The target is a DeoR family transcriptional regulator from Bacteroidota.

Target sequence: MNRVDRLMSMLWTLQSKKFVSAEVFAEKYGLSLRTVYRDIKALNEVGIPVYFEPGKGYCIMKGYFLPPLLFTIEEANSLLLLQTLAYKFADKSITKNSDTALEKIKAVLKYQDWEKLEKFSSKVEVYLPSDSNNENHYLSAIQNAIVDKNILNIHYTDNNNNQTQRAIEPIGIIFYNNQWHLIAWCSLREEYRDFIVSKIDRLVRTSEVFKKEHSYTIQEYMKIF

The starting design is a helical minibinder of 63 residues: SEESRELARELMRYMRGYMEEKKKEGGIEASYEIATFIYNSYLIAKEFLDEEDFQEFKREFLN

The site centers on the target helix running from V4 to S16, along with nearby residues including V46, G47 and I48. All structures and outcomes here are a model's predictions, with no experimental check.

## Candidate 1: position 22

Changing K to R at position 22 comes out far behind the starting design in the prediction. Binder K22, in the first helix, only grazes target S16, yet the arginine variant cannot be placed reliably. The charge is unchanged, and so faint a contact doesn't explain the drop.

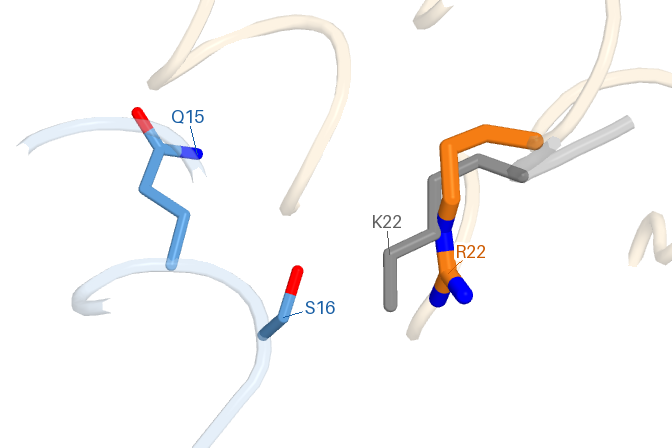
K to R at position 22 near target Q15 and S16, with the old side chain gray, the new one orange and target residues blue. Here and below, any dashes link polar atoms that lie close in one sampled model; the description keeps to bonds found in a majority of the models.

## Candidate 2: position 41

S to G at position 41 has a strongly negative predicted effect. The serine lightly touches target M8 and L11, and with glycine there is no dependable binding pose. Glycine's flexibility may weaken the binder's second helix, which supplies much of the interface.

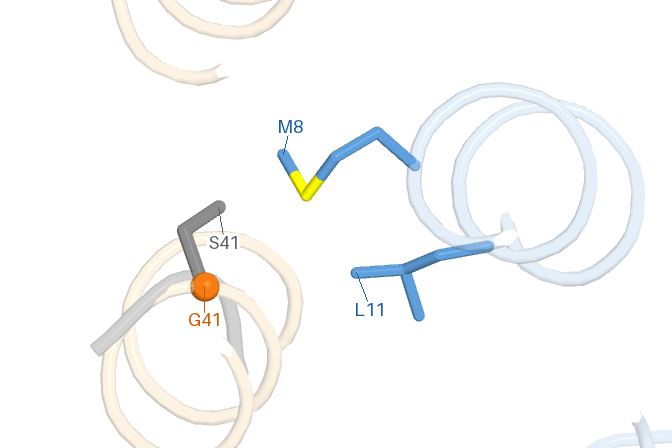
S to G at position 41, beside target M8 and L11.

## Candidate 3: position 32

With Y to V at position 32, predicted binding hardly moves. Packing against target P68 gives way to a faint contact with target F65, and other binder residues lose contact with target K110 and Y111. These contacts seem dispensable, but the substitution is not kept.

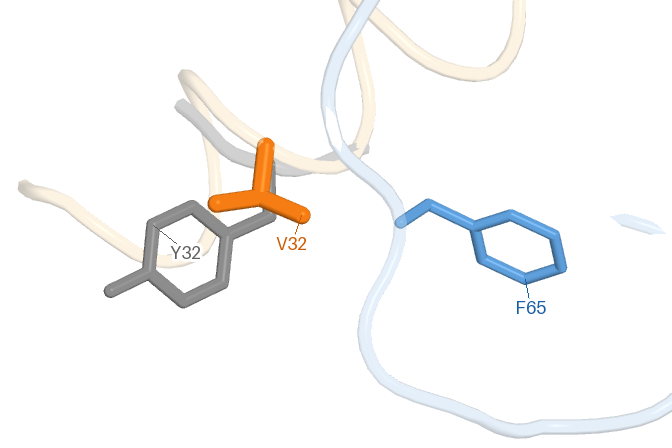
Y to V at position 32, next to target F65.

## Candidate 4: positions 43, 47 and 61

Together, L to Y at position 43, E to N at position 47 and F to W at position 61 are predicted to diminish binding sharply. Originally, binder L43 rests on target V46 and G47, binder E47 meets that same valine, and binder F61 makes a backbone hydrogen bond to target K110. The variant has no trustworthy pose, and no single substitution can be blamed.

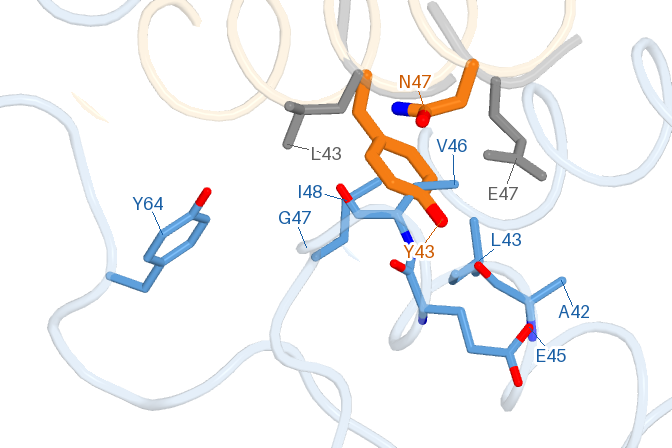
L to Y at position 43 and E to N at position 47, around target V46, G47 and I48.

## Candidate 5: position 48

F to W at position 48 comes out behind in the prediction. The phenylalanine lies against target V4 and L7, while tryptophan leaves the binder's placement uncertain. Its larger ring may not fit this hydrophobic patch.

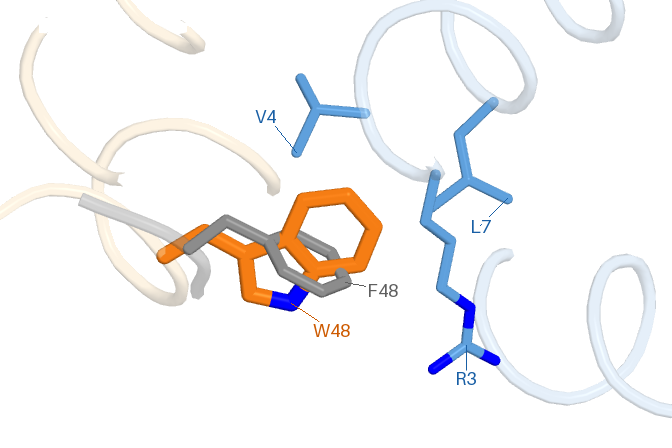
F to W at position 48, with target R3, V4 and L7.

## Candidate 6: positions 14, 34 and 40

This candidate combines Y to R at position 14, I to L at position 34 and N to W at position 40, and the predicted effect is negative. The original tyrosine covers target D5, M8, S9 and W12, and the isoleucine touches target Y111. The asparagine sits against target L11 and I48, hydrogen bonding to target Q15 and Y64. No reliable pose emerges. Losing the tyrosine's broad contact is a plausible cause, though it is not isolated.

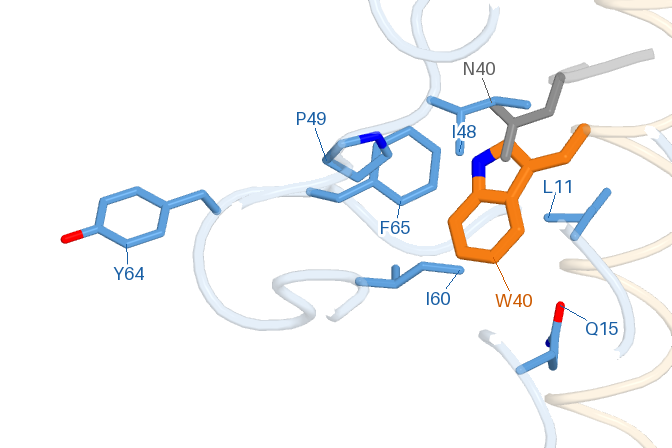
N to W at position 40, among target L11, Q15, I48 and Y64.

## Candidate 7: position 10

E to I at position 10 is predicted to boost binding greatly. The glutamate puts a negative charge beside target D5, whereas isoleucine packs there uncharged, probably relieving repulsion. The pose shifts: binder Y14 gains another hydrogen bond to target D5, and contacts with target V108 and Y111 are lost. This becomes the best design so far.

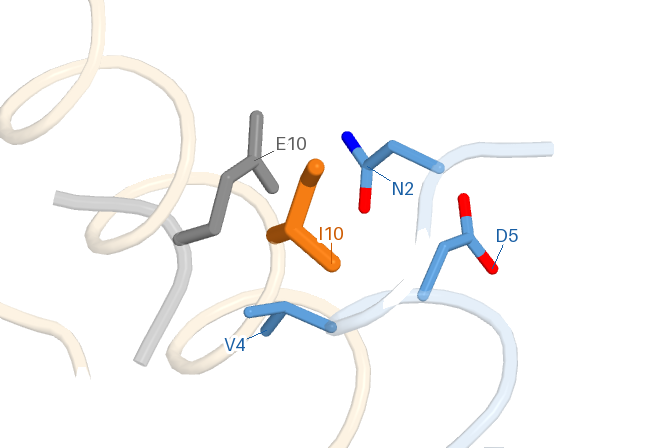
E to I at position 10, facing target N2, V4 and D5.

## Candidate 8: position 7

Adding L to N at position 7 comes out ahead in the prediction and is carried forward. Asparagine keeps leucine's contact with target V4 and adds a hydrogen bond to target N2, which leucine's side chain cannot make. Binder I10 also settles against both residues, which may contribute.

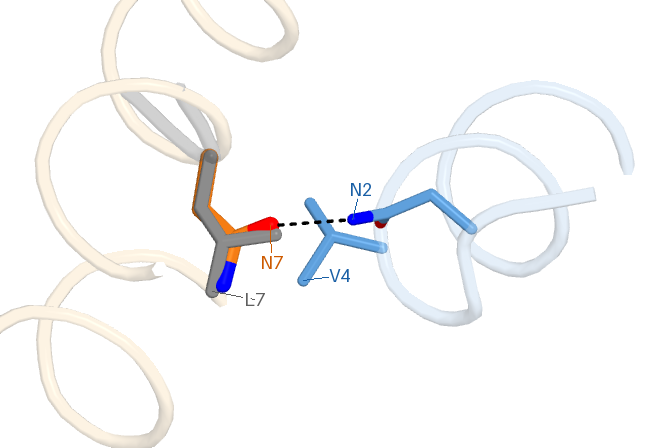
L to N at position 7, alongside target N2 and V4.

## Candidate 9: positions 11, 17 and 33

L to I at position 11, G to E at position 17 and E to Q at position 33 leave the prediction about level with the best design so far. Isoleucine keeps the contacts with target V4 and M8, and glutamate meets target W12 more fully than glycine. Glutamine trades a salt bridge with target K62 for a hydrogen bond to the backbone of target Q15. Gains and losses may cancel, and the set is not kept.

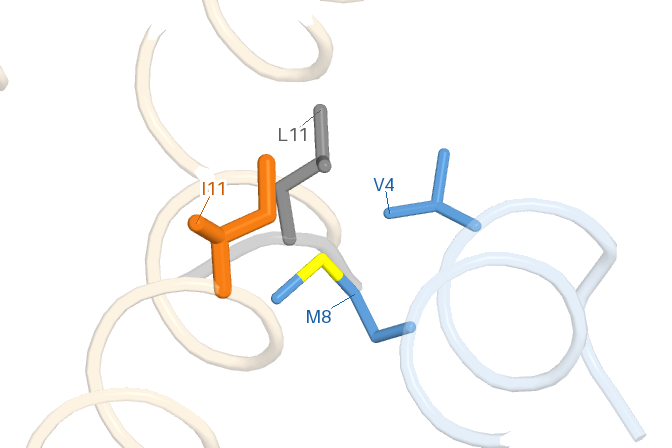
L to I at position 11, against target V4 and M8.

## Candidate 10: position 31

For S to I at position 31, the predicted effect is strongly negative. The serine has no consistent target contact in the best design so far, yet the variant has no dependable pose. The contacts offer no explanation.

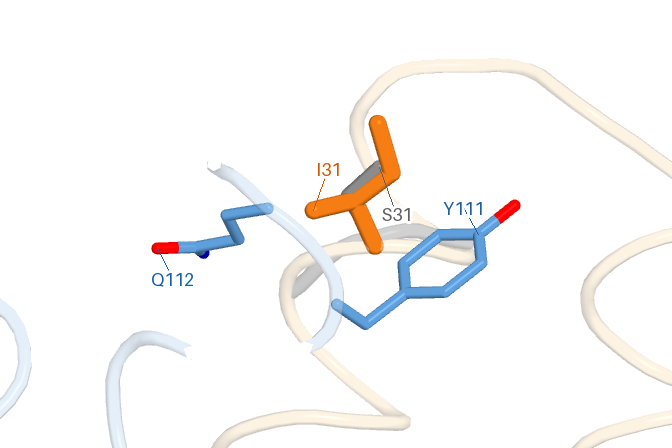
S to I at position 31, near target Y111 and Q112.

## Candidate 11: position 40

N to H at position 40 is roughly neutral in the prediction. Although the pose shifts, histidine preserves the packing against target L11 and I48 and the hydrogen bond to target Q15. It also reaches target I60, without evident benefit, so asparagine stays.

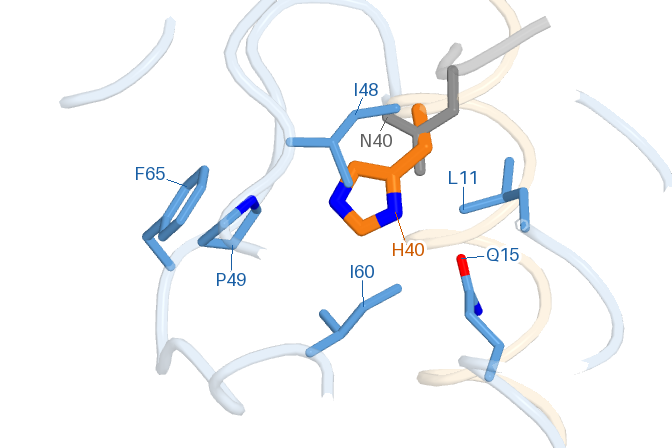
N to H at position 40, among target L11, Q15, I48 and I60.

## Candidate 12: position 18

Predicted binding is essentially unchanged by Y to F at position 18. The ring still lies against target W12 and Q15 but loses its hydrogen bond to the latter, suggesting that the hydroxyl adds little. Tyrosine is retained.

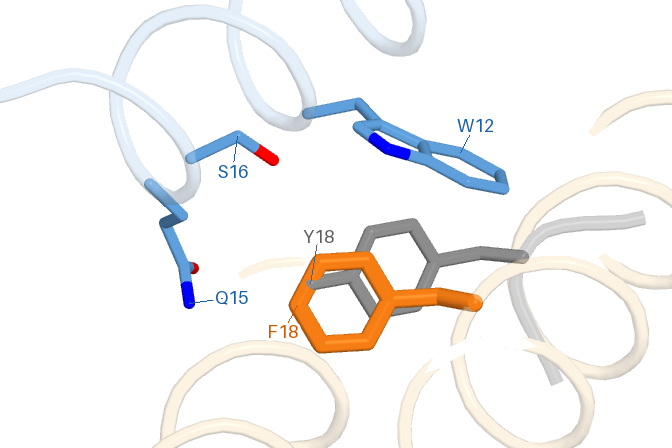
Y to F at position 18, with target W12, Q15 and S16.

## Candidate 13: position 32

Y to W at position 32 makes little predicted difference and is not kept. The tyrosine now has no consistent partner, and tryptophan only skims target F65. As with valine earlier, size seems unimportant here.

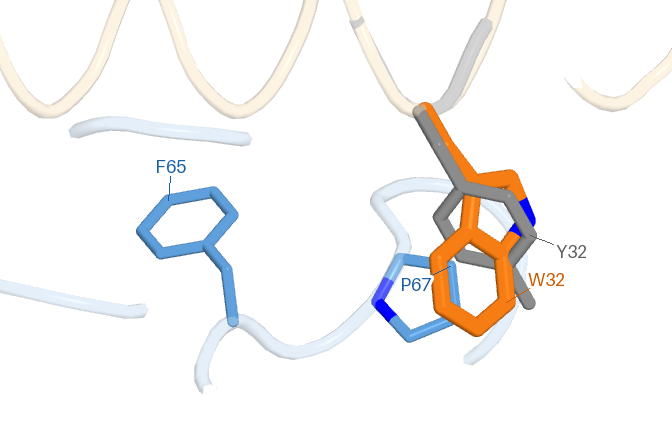
Y to W at position 32, near target F65 and P67.

## Candidate 14: position 43

L to I at position 43 is predicted to diminish binding. The side chain keeps target V46 but exchanges target G47 for I48, while binder Y18 loses its hydrogen bond to target Q15. Since that bond seems expendable in candidate 12, a poorer fit from branching closer to the backbone is the likelier cause.

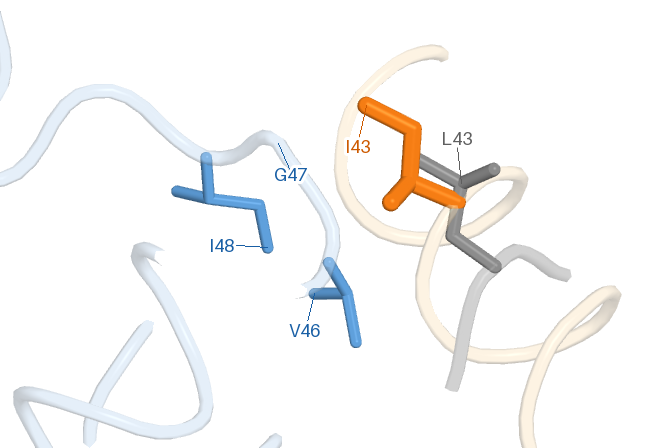
L to I at position 43, against target V46, G47 and I48.

## Candidate 15: positions 11, 15 and 28

Combining L to I at position 11, M to T at position 15 and I to K at position 28 has a positive predicted effect, and all three are carried forward. Binder position 11 still contacts target V4 and M8, threonine newly brushes target M8, and position 28 has no consistent contact either way. The pose shifts, with binder L43 gaining target I48 and binder Y18 losing its hydrogen bond to target Q15. No substitution can be credited alone.

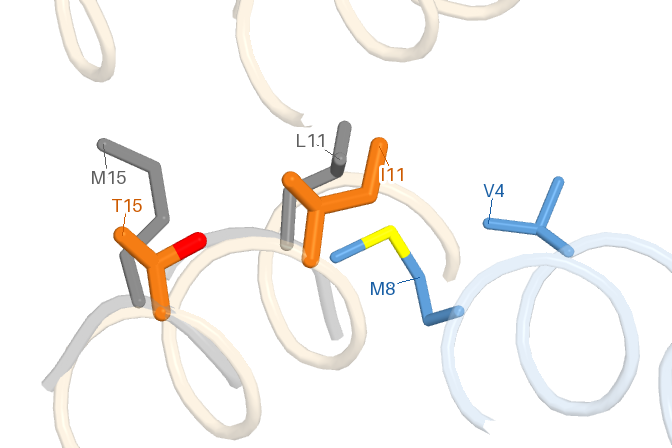
L to I at position 11 and M to T at position 15, beside target V4 and M8.

## Candidate 16: position 63

N to Q at position 63 comes out about even with the best design so far in the prediction. The binder's last residue exchanges packing against target K110 for a glancing contact with target L70. Neither seems decisive, and asparagine remains.

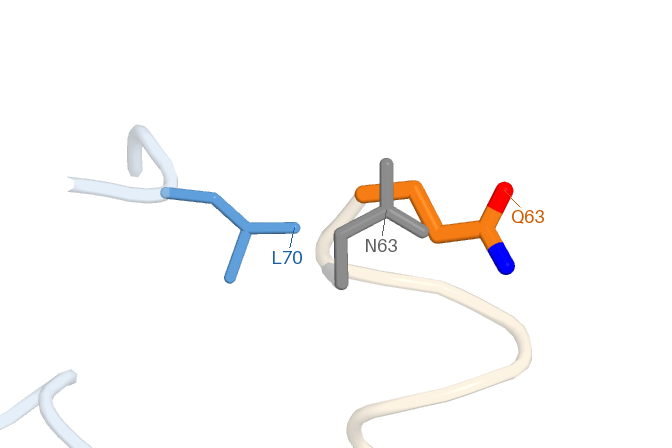
N to Q at position 63, near target L70.

## Candidate 17: position 44

I to Y at position 44 falls far behind in the prediction. Isoleucine nestles against target M8 and I48, and the tyrosine variant cannot be placed with confidence. This hydrophobic spot probably lacks room for a long ring with a polar tip.

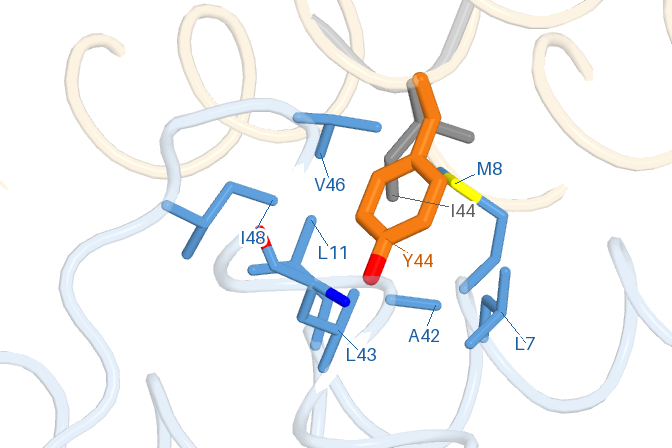
I to Y at position 44, among target L7, M8, L11 and I48.

## Candidate 18: position 40

On its own, N to W at position 40 leaves predicted binding about the same and is not kept. Tryptophan maintains the contacts with target L11 and I48 and the hydrogen bond to target Q15, and also reaches target P49, I60 and F65. Binder L43 loses target I48, perhaps offsetting that gain. This tolerance points toward the other substitutions in candidate 6, although the surrounding sequence differs.

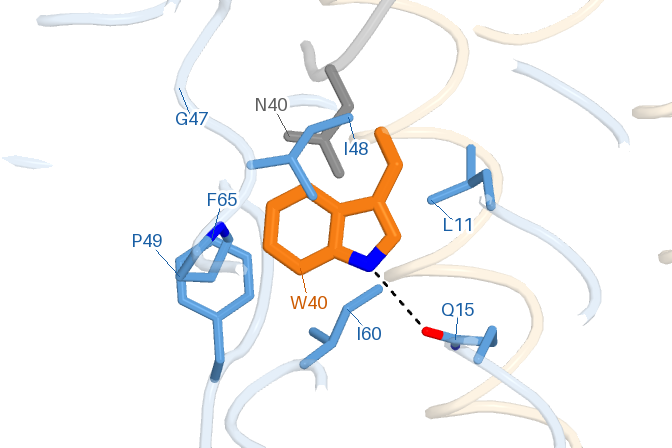
N to W at position 40, with target L11, Q15, I48, P49, I60 and F65.

## What the predictions favor

The best design overall is candidate 15, far ahead of the start in the prediction: SEESRENARIIMRYTRGYMEEKKKEGGKEASYEIATFIYNSYLIAKEFLDEEDFQEFKREFLN

It carries L to N at position 7, E to I at position 10, L to I at position 11, M to T at position 15 and I to K at position 28.

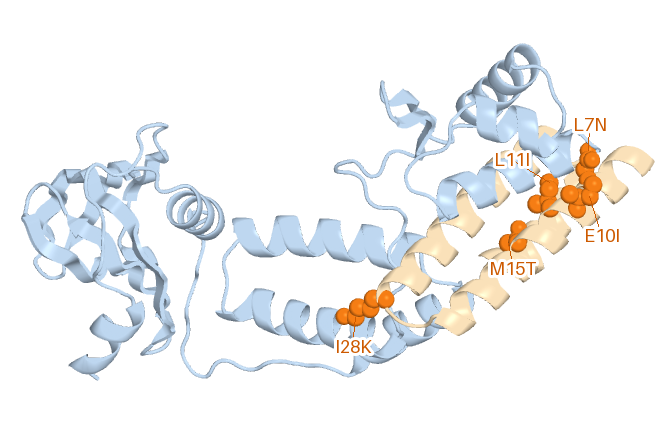
The final complex, with the target pale blue, the binder pale orange and side chains that differ from the start as orange spheres.

The predictions favor a closely fitted hydrophobic center, with binder I11, F37, I44 and F48 covering target V4, L7, M8, L11 and I48, and binder L43 against target V46 and G47. The aromatic rings of binder Y14 and Y18 rest on target W12. Near target N2 and D5, they favor a hydrogen bonding side chain at binder position 7 and an uncharged, hydrophobic one at 10, while binder R13 forms a salt bridge with target D5. Binder position 40 accepts N, H or W, all hydrogen bonding to target Q15, and positions 32 and 63 tolerate the substitutions tried.

The predictions argue against a negative charge beside target D5, larger aromatics at binder positions 44 and 48, glycine at 41 and isoleucine at 43. They also disfavor arginine at 22 and isoleucine at 31, even though those positions make little contact with the target.